# An antibody Fv against an HTH cro/C1-type domain-containing protein

The target is an HTH cro/C1-type domain-containing protein from Roseobacteraceae.

Target sequence: MIDWERRRRNIKILCAAHDVNPTQVALEMDMSPNTLTKFLNSKTPRGVNQRTLALILEYFNLADEADLDTDNPLSDPKIALRRIIDNLSPEDAIILNRELQNRFTQE

Starting heavy (HC) and light (LC) chains, each numbered sequentially: VH: QVQLVQSGAEVRKPGASVKVSCKASGDNFLYQRFSWVRQAPGQGLEWMGGIIPIFGFRNYAQAFQGRVTITANESTSTAYMELSSLRSEDTAIYYCARTMPYGPSAAYWGAGTLVTVSS VL: DIQMTQSPSTLSASIGDRVTITCRASEGVSDYLAWYQQKPGKAPKLLIYKASKRASGAPSRFSGSGSGTDFTLTISSLQPDDFATYYCQQLYHSPKTFGGGTKLEIK

Co-folded model of the target and the binder:
């Protein structure tokens, strides 16, 4: 059973971390601000449709909806590490990979 | 609310070193990306280098690679930039900046630290 | 190093004008391009990331476009608060170079 209250909480946490409000998120993703704000302020166990959820995931660069089921999206190591790697430029990824390999090539 | 609090203004003589601190508020310090950018009086912005603490990943602009050291202390949530062999041309405001949690761009900036190098 | 050529270096405009500032990279940087606004005595403020995405706190009149080597920042209707210096930054190659800046002045 999906815990939509946890997902609402986590989306609010992500909004605060990005220093945005739900209206800004909706406008940037070309969705109705009412749809997002009604979902986030809802007290019902019901979720949001898949199209709206996909836009929310895209805005926050989350891999899938399961990332919203975490206890804290800001400190979840899998989410945090994936975010860092996904945001590296190709050159930065090459440099990081080389640095990590060098740590294993001691003499 | 994200804040980056930088250490106070510094005056140094040529040949000395300076270490500027940048204390980050909030959690997740290890998973952030920090950059150091300087601006000489009346000039543009110059990227110096950056760090990703969880990986110990550091990169430096070639112009500074022999003189700059960027470090981080997780227990105090503080990033540092040390510039050695100072010259008068190093007189500038030194900014620390933190990337967005979900992007490479510098979304949060410290107020800057003026470093003056004069004899 | 990637050279970021920003033009014009100074631009005079009136409130209400549509303003365009350009940035050209000496090599391709994909969409790893940011735009910043800086007012005298203050730190830079992020406006645009990933070439075209508006940062938190950036008014909707700011838009970015471009990919590869040619990038544009557009202000659709200039407001009094927009008179500042604007910088682009590429984030693809180290060093993560900035453009030389565009000072936007009141006509």
């Amino acid at each position: 059973m999906i815990d939509w209250e946890r997902r609402r909480r986590n989306i609010k946490i992500l909004c605060a971390a990005h220093d945005v409000n739900p209206t800004q998120v909706a406008l940037e993703m070309d969705m109705s601000p009412n749809t997002l704000t009604k979902f986030l302020n809802s007290k019902t166990p019901r979720g949001v449709n898949q199209r709206t959820l996909a836009l929310i995931l895209e805005y926050f660069n989350l891999a899938d909806e399961a990332d919203l089921d975490t206890d804290n999206p800001l400190s979840d190591p899998k989410i945090a590490l994936r975010r860092i790697i996904d945001n590296l430029s190709p050159e930065d990824a090459i440099i990081l990979n080389r640095e990590l390999q060098n740590r294993f090539t001691q003499e | 609310q994200v804040q980056l609090v930088q250490s106070g203004a510094e005056v140094r003589k040529p040949g000395a070193s300076v270490k500027v601190s940048c204390k980050a508020s909030g959690d997740n310090f290890l998973y952030q990306r920090f950059s150091w950018v300087r601006q000489a009086p009346g000039q543009g912005l110059e990227w110096m280098g950056g760090i990703i603490p969880i990986f110990g990943f550091r990169n430096y602009a070639q112009a500074f690679q022999g003189r700059v050291t960027i470090t981080a202390n997780e227990s105090t949530s503080t990033a540092y930039m040390e510039l050695s062999s100072l010259r008068s041309e190093d007189t500038a405001i030194y900014y620390c900046a933190r990337t967005m949690p979900y992007g490479p761009s510098a979304a949060y900036w410290g107020a800057g630290t003026l470093v003056t190098v004069s004899s | 190093d990637i050279q970021m050529t920003q033009s014009p270096s100074t631009l005079s405009a009136s409130i209400g004008d549509r303003v365009t500032i350009t940035c050209r990279a000496s090599e391709g940087v994909s969409d790893y391009l940011a735009w910043y606004q800086q007012k005298p005595g203050k730190a830079p403020k992020l406006l645009i990331y990933k070439a075209s995405k508006r940062a938190s706190g950036a008014p909707s009149r700011f838009s970015g476009s471009g990919s590869g080597t040619d990038f544009t920042l557009t202000i659709s209707s200039l407001q009094p608060d927009d008179f500042a210096t604007y910088y682009c930054q590429q984030l693809y190659h180290s060093p993560k170079t900035f453009g030389g800046g565009t000072k936007l002045e009141i006509k």

Every structure and binding outcome described here was computed rather than measured.

## HC CDR2 and the flanking loops

Round 1 put tyrosine in place of HC Phe57, which lay against target Asp92, Ile95 and Leu96, and leucine in place of LC Ser56, which hydrogen-bonded to the target's Asp19 backbone. According to the prediction, the binder held about as well as the template, the best design so far, which was retained. HC Tyr57 added a hydrogen bond to target Asp92, while LC Leu56 traded its bond for packing on target Tyr59. Gain and loss may have cancelled.

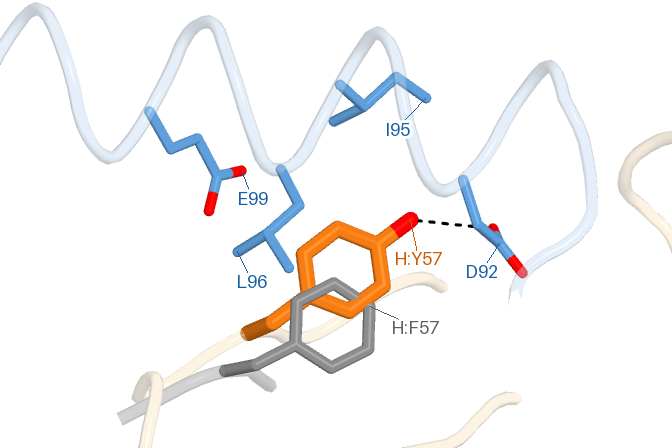
Tyrosine in place of HC Phe57 near target Asp92, Ile95, Leu96 and Glu99, with old side chains gray, new ones orange and target residues blue. Here and below, any dashes link polar atoms that lie close in one sampled model; the discussion ignores those that don't recur across predictions.

Round 2 placed arginine at HC Asn28, glutamate at HC Gly103 and glycine at LC Tyr92. The originals had touched target Leu74 and Ser75, Asn87 (faintly), and Ser89 and Pro90, respectively. The variant was a far weaker predicted binder than the template. No reliable complex emerged, leaving the cause unresolved.

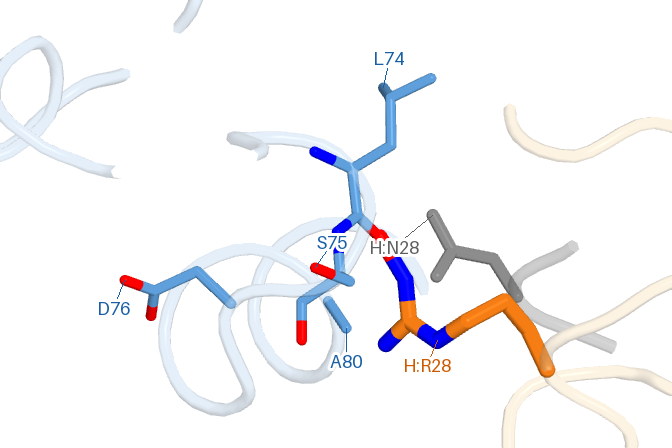
Arginine in place of HC Asn28, with target Leu74, Ser75, Asp76 and Ala80.

Round 3 put methionine in place of HC Phe55, which rested on target Leu81, Ile84 and Leu96, with leucine at neighbouring HC Phe57 and tryptophan at LC Ser56, beside target Asp19. The modelled hold was far looser. No dependable pose was found, but this hydrophobic patch may need broad aromatic rings.

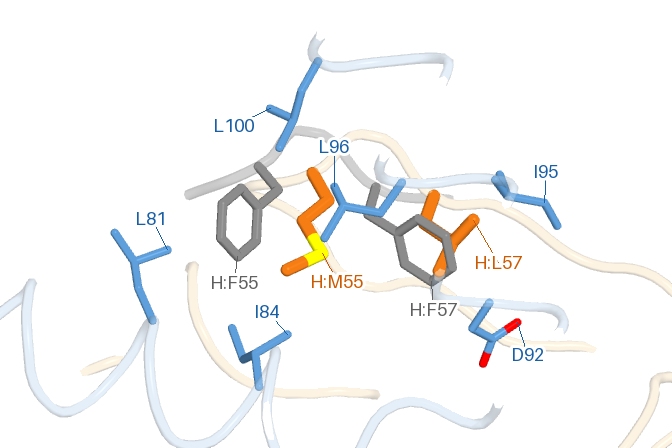
Methionine and leucine in place of HC Phe55 and Phe57, with target Leu81, Ile84, Ile95 and Leu96.

Round 4 put asparagine in place of LC Tyr32, which covered target Ser89 and Pro90. Asparagine also replaced LC Arg54 and glutamine LC Leu91, which grazed target Glu28 and Ser89, respectively. The target was predicted to associate less readily with this variant. Neither asparagine made steady contact, and losing the ring against the target's proline probably contributed.

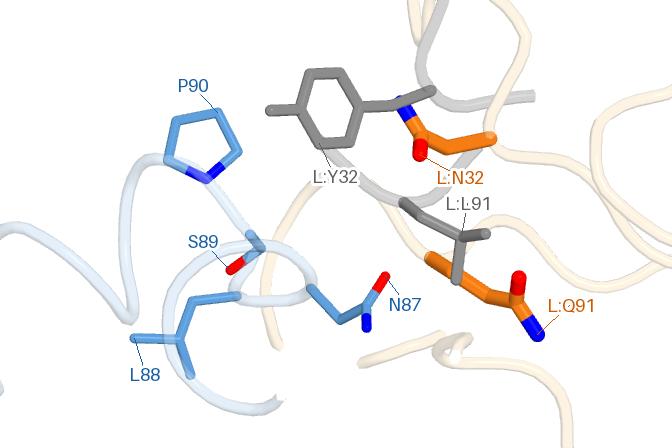
Asparagine and glutamine in place of LC Tyr32 and Leu91, with target Asn87, Leu88, Ser89 and Pro90.

## HC CDR3 and its neighbours

Round 5 put aspartate in place of HC Gly56, which brushed target Arg103, and asparagine in place of HC Tyr102, which leaned on target His18. The prediction made this binder better at holding the target, and it became the template. HC Asp56 bonded through its backbone to target Arg103, HC Asn102 to the target's Tyr59 backbone, and LC Tyr49 to target Glu28. These hydrogen bonds may explain the gain.

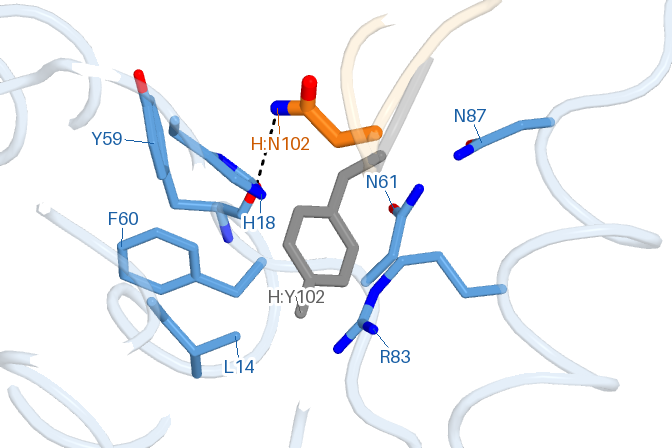
Asparagine in place of HC Tyr102, with target His18, Tyr59 and Asn61.

Round 6 put tyrosine in place of both HC Gln32, which had no steady contact, and HC Pro101, which touched target His18 and Asn87. Serine replaced HC Gly103, near target Asn87. The variant was a stronger predicted binder and became the template. HC Tyr101 packed against target Ala17, His18, Leu74 and Arg83, its backbone bonding to Arg83 and Asn87. HC Tyr32 also met target Arg83, while HC Ser103 remained marginal. The rings plausibly covered surface that the smaller residues had left open.

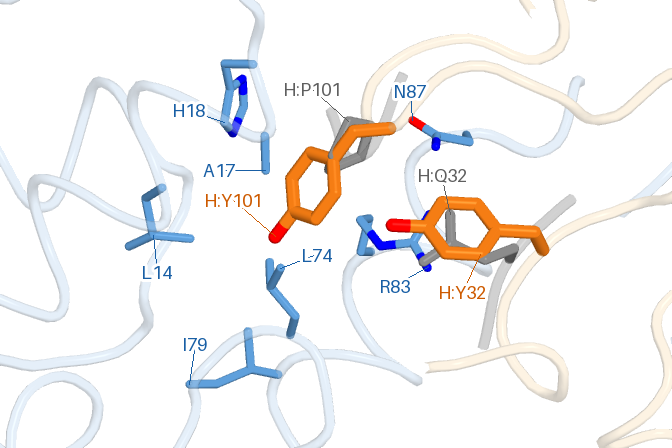
Tyrosines in place of HC Pro101 and Gln32, with target Ala17, His18, Leu74 and Arg83.

Round 7 put methionine in place of HC Tyr101 at that site, tyrosine at HC Phe57, then on target Ile95, Leu96 and Glu99, and arginine at LC Lys53, which skimmed target Glu28. The computed hold loosened. LC Arg53 formed a salt bridge with target Glu58, but HC Met101 lacked the packing on target Ala17 and the bond to Arg83. HC Tyr32 also left that arginine, suggesting that the rings had supported each other.

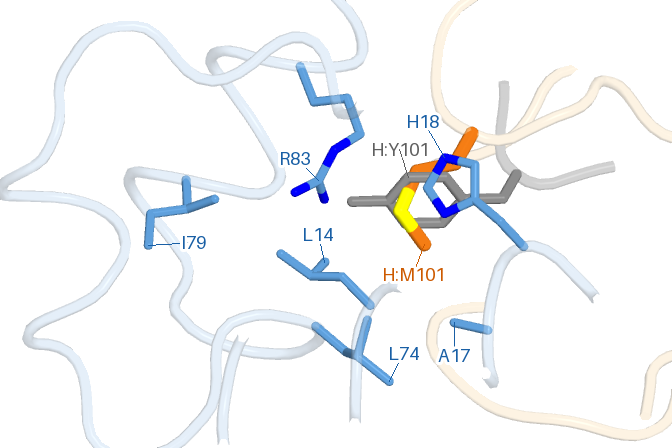
Methionine in place of HC Tyr101, with target Ala17, His18, Leu74 and Arg83.

## The aromatic contacts

Round 8 put aspartate in place of HC Phe55, on the target's hydrophobic patch, and lysine in place of LC Tyr92, on target Pro90. Predicted association was far poorer. The binder adopted a different pose, with HC Asp55 bonding to target Ser32 and Asn34, and LC Lys92 to target Glu28. Burying a carboxylate among leucines is costly, which could explain the move.

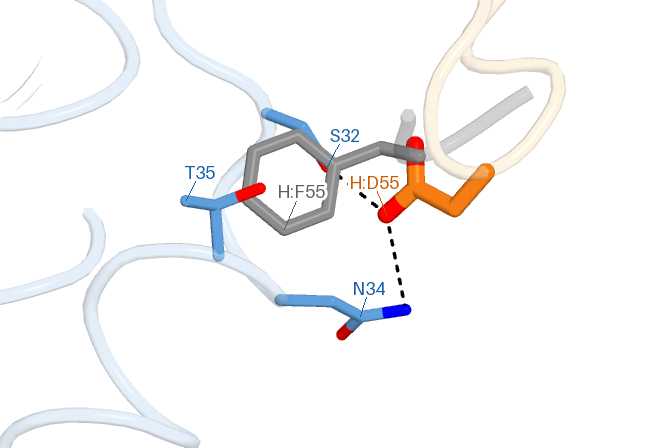
Aspartate in place of HC Phe55, with target Ser32, Asn34 and Thr35 and the old binder overlaid on the new pose.

Round 9 put glutamine in place of HC Tyr31, which packed on target Ala80 and Ile84. Arginine replaced HC Phe57, on target Ile95 and Leu96, and phenylalanine replaced LC Ser56, bonded to target Asp19. According to the prediction, the binder held far worse. No trustworthy pose remained, perhaps because polar groups now faced hydrophobic surface.

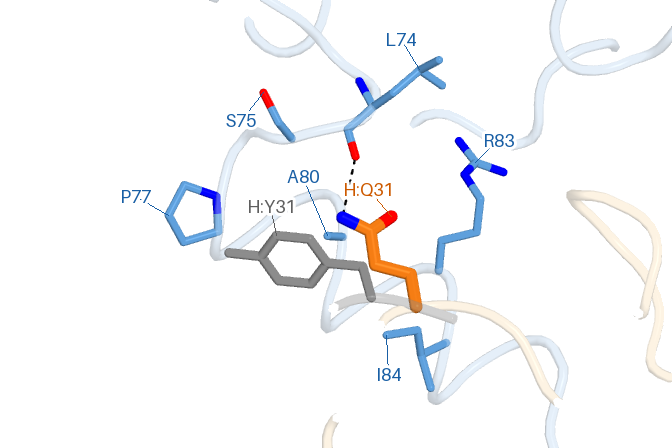
Glutamine in place of HC Tyr31, with target Ala80, Arg83 and Ile84.

Round 10 put aspartate in place of HC Asn28, beside target Leu74 and Ser75, and lysine in place of LC Tyr92, on target Pro90. Predicted binding was essentially unchanged, and the template stayed. HC Asp28 still touched target Leu74, and LC Lys92 lost the proline contact but kept the backbone bond to target Ser89. This tolerance pointed to HC Asp55 as the main problem in round 8.

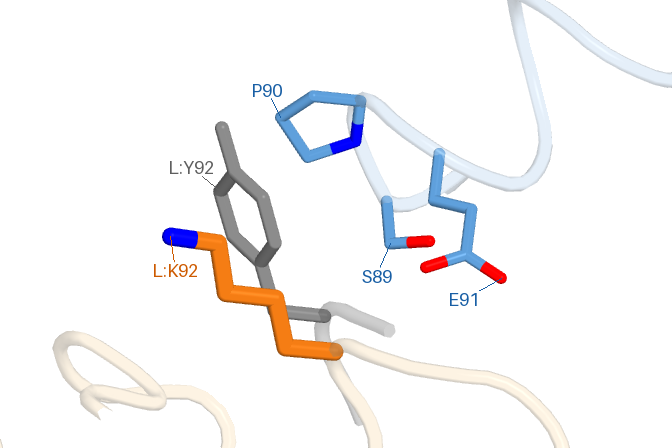
Lysine in place of LC Tyr92, with target Ser89, Pro90 and Glu91.

Round 11 put histidine in place of HC Phe57, on target Ile95, Leu96 and Glu99, and serine in place of HC Tyr101, between target His18 and Arg83. The modelled hold was looser. HC His57 kept its packing and bonded to target Glu99. HC Ser101 bonded to the target's Ala17 backbone but missed Leu74 and Arg83, so the new hydrogen bonds apparently could not repay the lost packing.

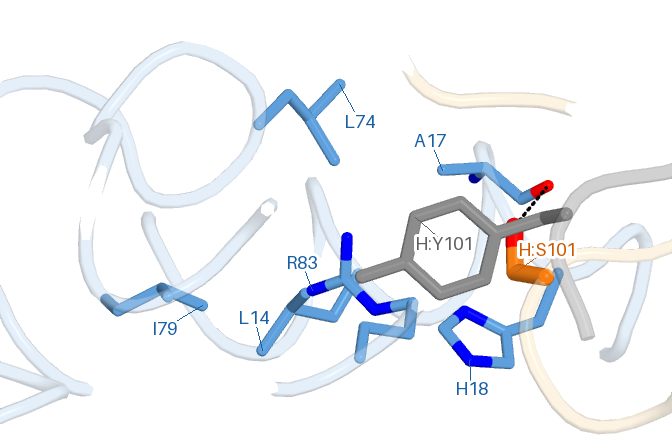
Serine in place of HC Tyr101, with target Ala17, His18, Leu74 and Arg83.

## The rim of the interface

Round 12 put isoleucine in place of HC Leu30, which had no steady contact, and valine in place of HC Ile54, which touched target Leu81. The target was predicted to associate more readily with this variant, which became the template. Both positions behaved as before, and HC Tyr31 gained packing on target Ser75. The contacts did little to explain the improvement.

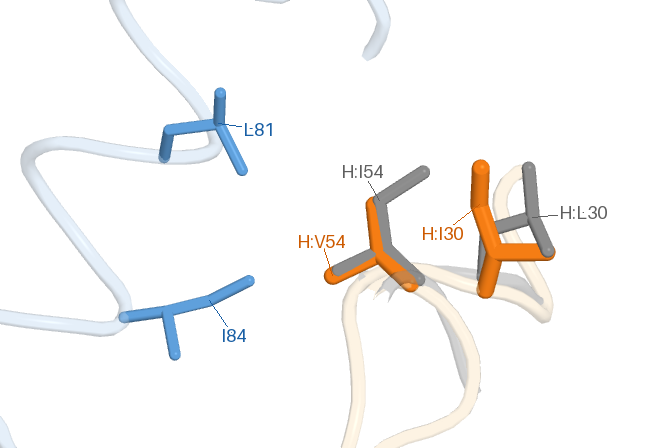
Valine and isoleucine in place of HC Ile54 and Leu30, with target Leu81 and Ile84.

Round 13 put glycine in place of HC Ala107, which had no stable contact, and serine in place of LC His93, which packed on and bonded to target Glu91. The prediction made the binder far worse at holding the target. LC Ser93 kept only the bond, and the pose shifted, parting HC Asn28 from target Leu74 and Ser75. Lost packing or a more flexible HC CDR3 could have been responsible.

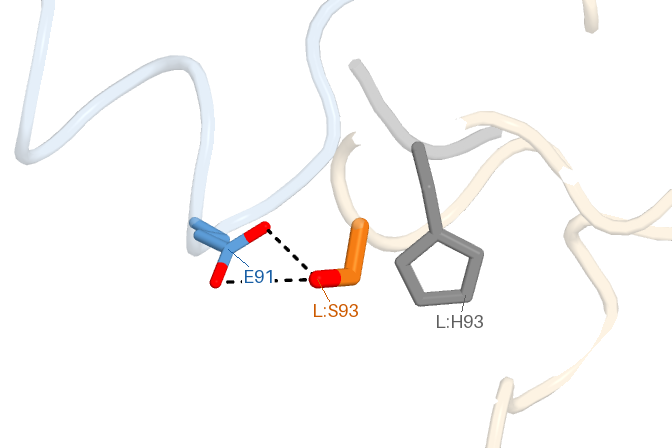
Serine in place of LC His93, with target Glu91.

Round 14 put glycine in place of HC Asn28, beside target Leu74 and Ser75, and of HC Asp56, bonded to target Arg103. Lysine replaced HC Pro104, which grazed target Asn87. The variant was a weaker predicted binder. HC Gly28 made only faint contact, while HC Gly56 kept the backbone bond. HC Lys104 paired with target Asp92, but HC Tyr101 lost its bond to target Asn87, possibly because the proline had braced the loop.

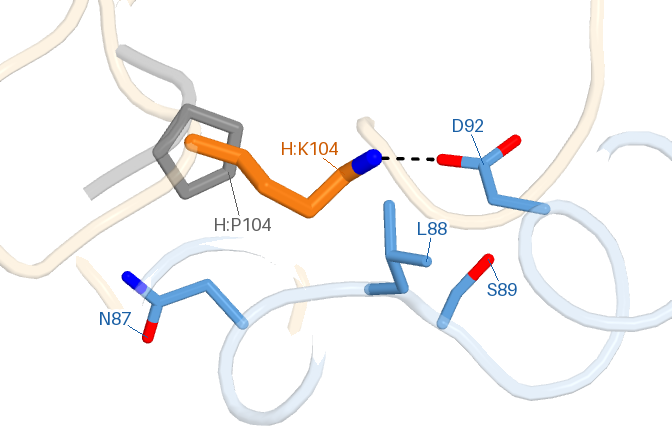
Lysine in place of HC Pro104, with target Asn87, Leu88, Ser89 and Asp92.

## HC CDR3 and the target's helices

Round 15 put leucine in place of HC Asn28, beside target Leu74 and Ser75, and lysine in place of HC Tyr101, between target His18 and Arg83. The computed hold was far looser. HC Leu28 packed only on target Ser75. HC Lys101 lost target Ala17, His18 and Leu74 and lay against Arg83, where like charges probably repelled.

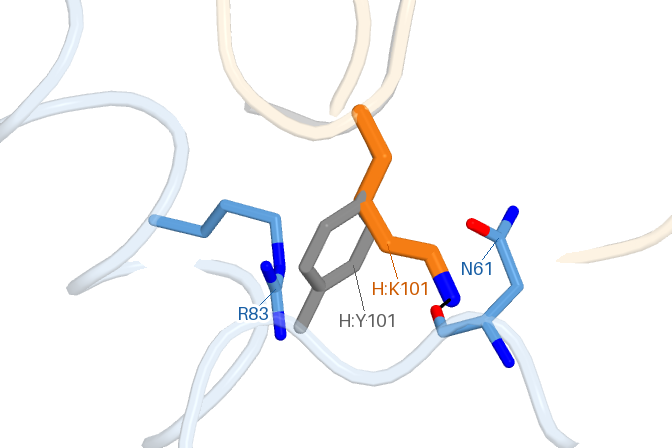
Lysine in place of HC Tyr101, with target Asn61 and Arg83 and the old binder overlaid on the new pose.

Round 16 put aspartate in place of the same HC Tyr101, and lysine in place of LC His93, on target Glu91. The target was predicted to associate less readily. HC Asp101 formed a salt bridge with target Arg83 but lost His18 and Leu74, and LC Lys93 found no steady partner. Complementary charge seemed a poor substitute for fitted rings.

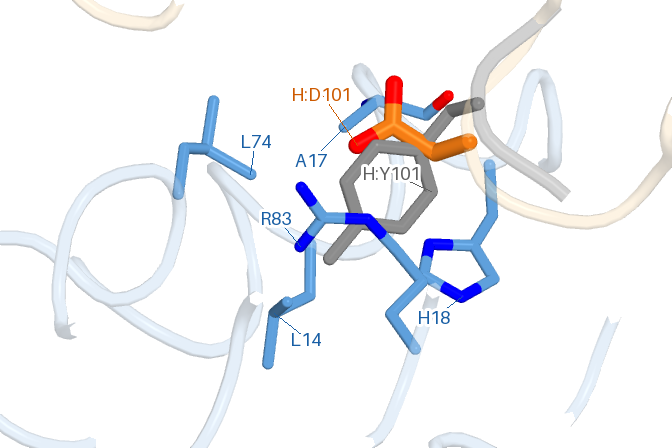
Aspartate in place of HC Tyr101, with target Ala17, His18, Leu74 and Arg83.

Round 17 put phenylalanine in place of HC Tyr101, between target His18 and Arg83, tyrosine at HC Phe57, on target Ile95 and Leu96, and lysine at LC Leu91, near target Ser89. According to the prediction, the binder held far worse. HC Tyr57 again bonded to target Asp92, but HC Phe101 moved to target Ile84 and Asn87. Either the missing hydroxyl or the added LC charge might have unsettled the loop.

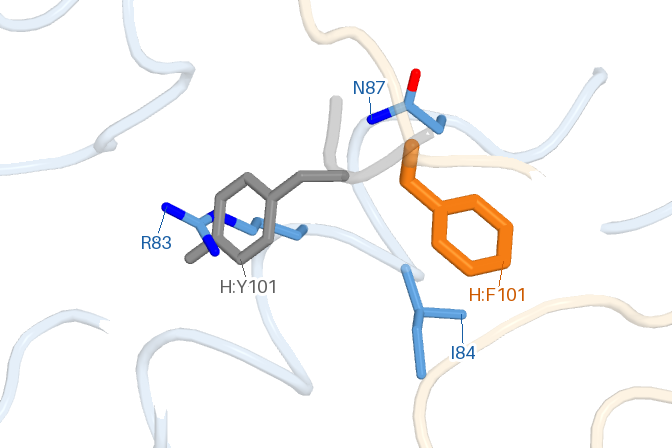
Phenylalanine in place of HC Tyr101, with target Arg83, Ile84 and Asn87 and the old binder overlaid on the new pose.

Round 18 put leucine in place of HC Phe57, on target Ile95, Leu96 and Glu99, valine at HC Ser103, near target Asn87, and phenylalanine at LC Tyr92, on target Ser89 and Pro90. The variant was a weaker predicted binder. LC Phe92 kept the proline contact, but HC Leu57 no longer reached target Ile95, and HC Tyr101 lost its bond to target Asn87. Either loss may have mattered.

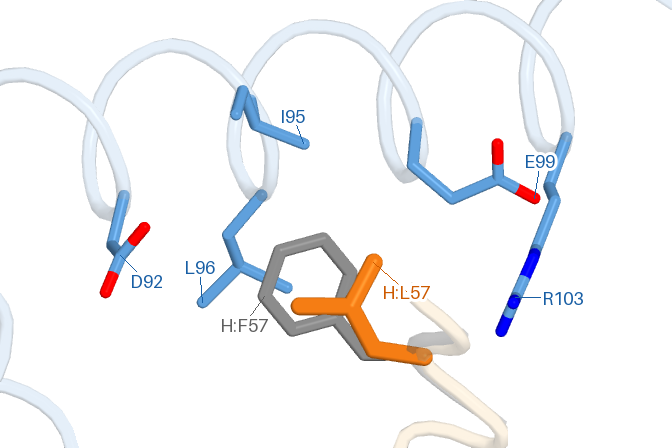
Leucine in place of HC Phe57, with target Ile95, Leu96 and Glu99.

## What the target wants from a binder

The best design was the round 12 template, carrying HC Ile30, Tyr32, Val54, Asp56, Tyr101, Asn102 and Ser103 with an unchanged LC. It was predicted to bind far better than the starting design.

Final sequences: VH: QVQLVQSGAEVRKPGASVKVSCKASGDNFIYYRFSWVRQAPGQGLEWMGGIIPVFDFRNYAQAFQGRVTITANESTSTAYMELSSLRSEDTAIYYCARTMYNSPSAAYWGAGTLVTVSS VL: DIQMTQSPSTLSASIGDRVTITCRASEGVSDYLAWYQQKPGKAPKLLIYKASKRASGAPSRFSGSGSGTDFTLTISSLQPDDFATYYCQQLYHSPKTFGGGTKLEIK

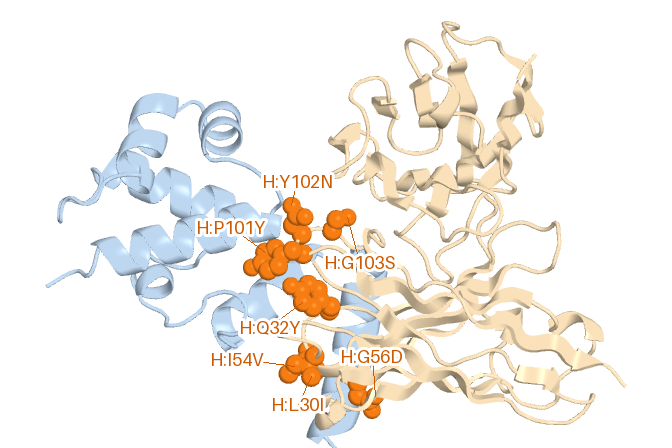
The final complex, with the target pale blue, the binder pale orange and side chains that differ from the start as orange spheres.

Because substitutions always came in groups, the lessons for single positions are inferences. The predictions favored aromatic rings at HC 31, 55 and 57, covering the hydrophobic surface of target Ala80, Leu81, Ile84, Ile95 and Leu96, with aliphatic support from HC Ile52 and Val54. They also favored tyrosines at HC 101 and 32 around target Arg83. Every variant that replaced HC Tyr101 had weaker predicted binding.

At the target's acidic edge, the favored design paired HC Arg33 and LC Lys96 with target Asp92, and LC His93 with target Glu91. LC Tyr32 covered target Pro90, while LC 92, which bonded through its backbone, appeared more tolerant.

The predictions argued against charge on the hydrophobic patch, lysine facing target Arg83, and giving up aromatic packing for an extra hydrogen bond or salt bridge.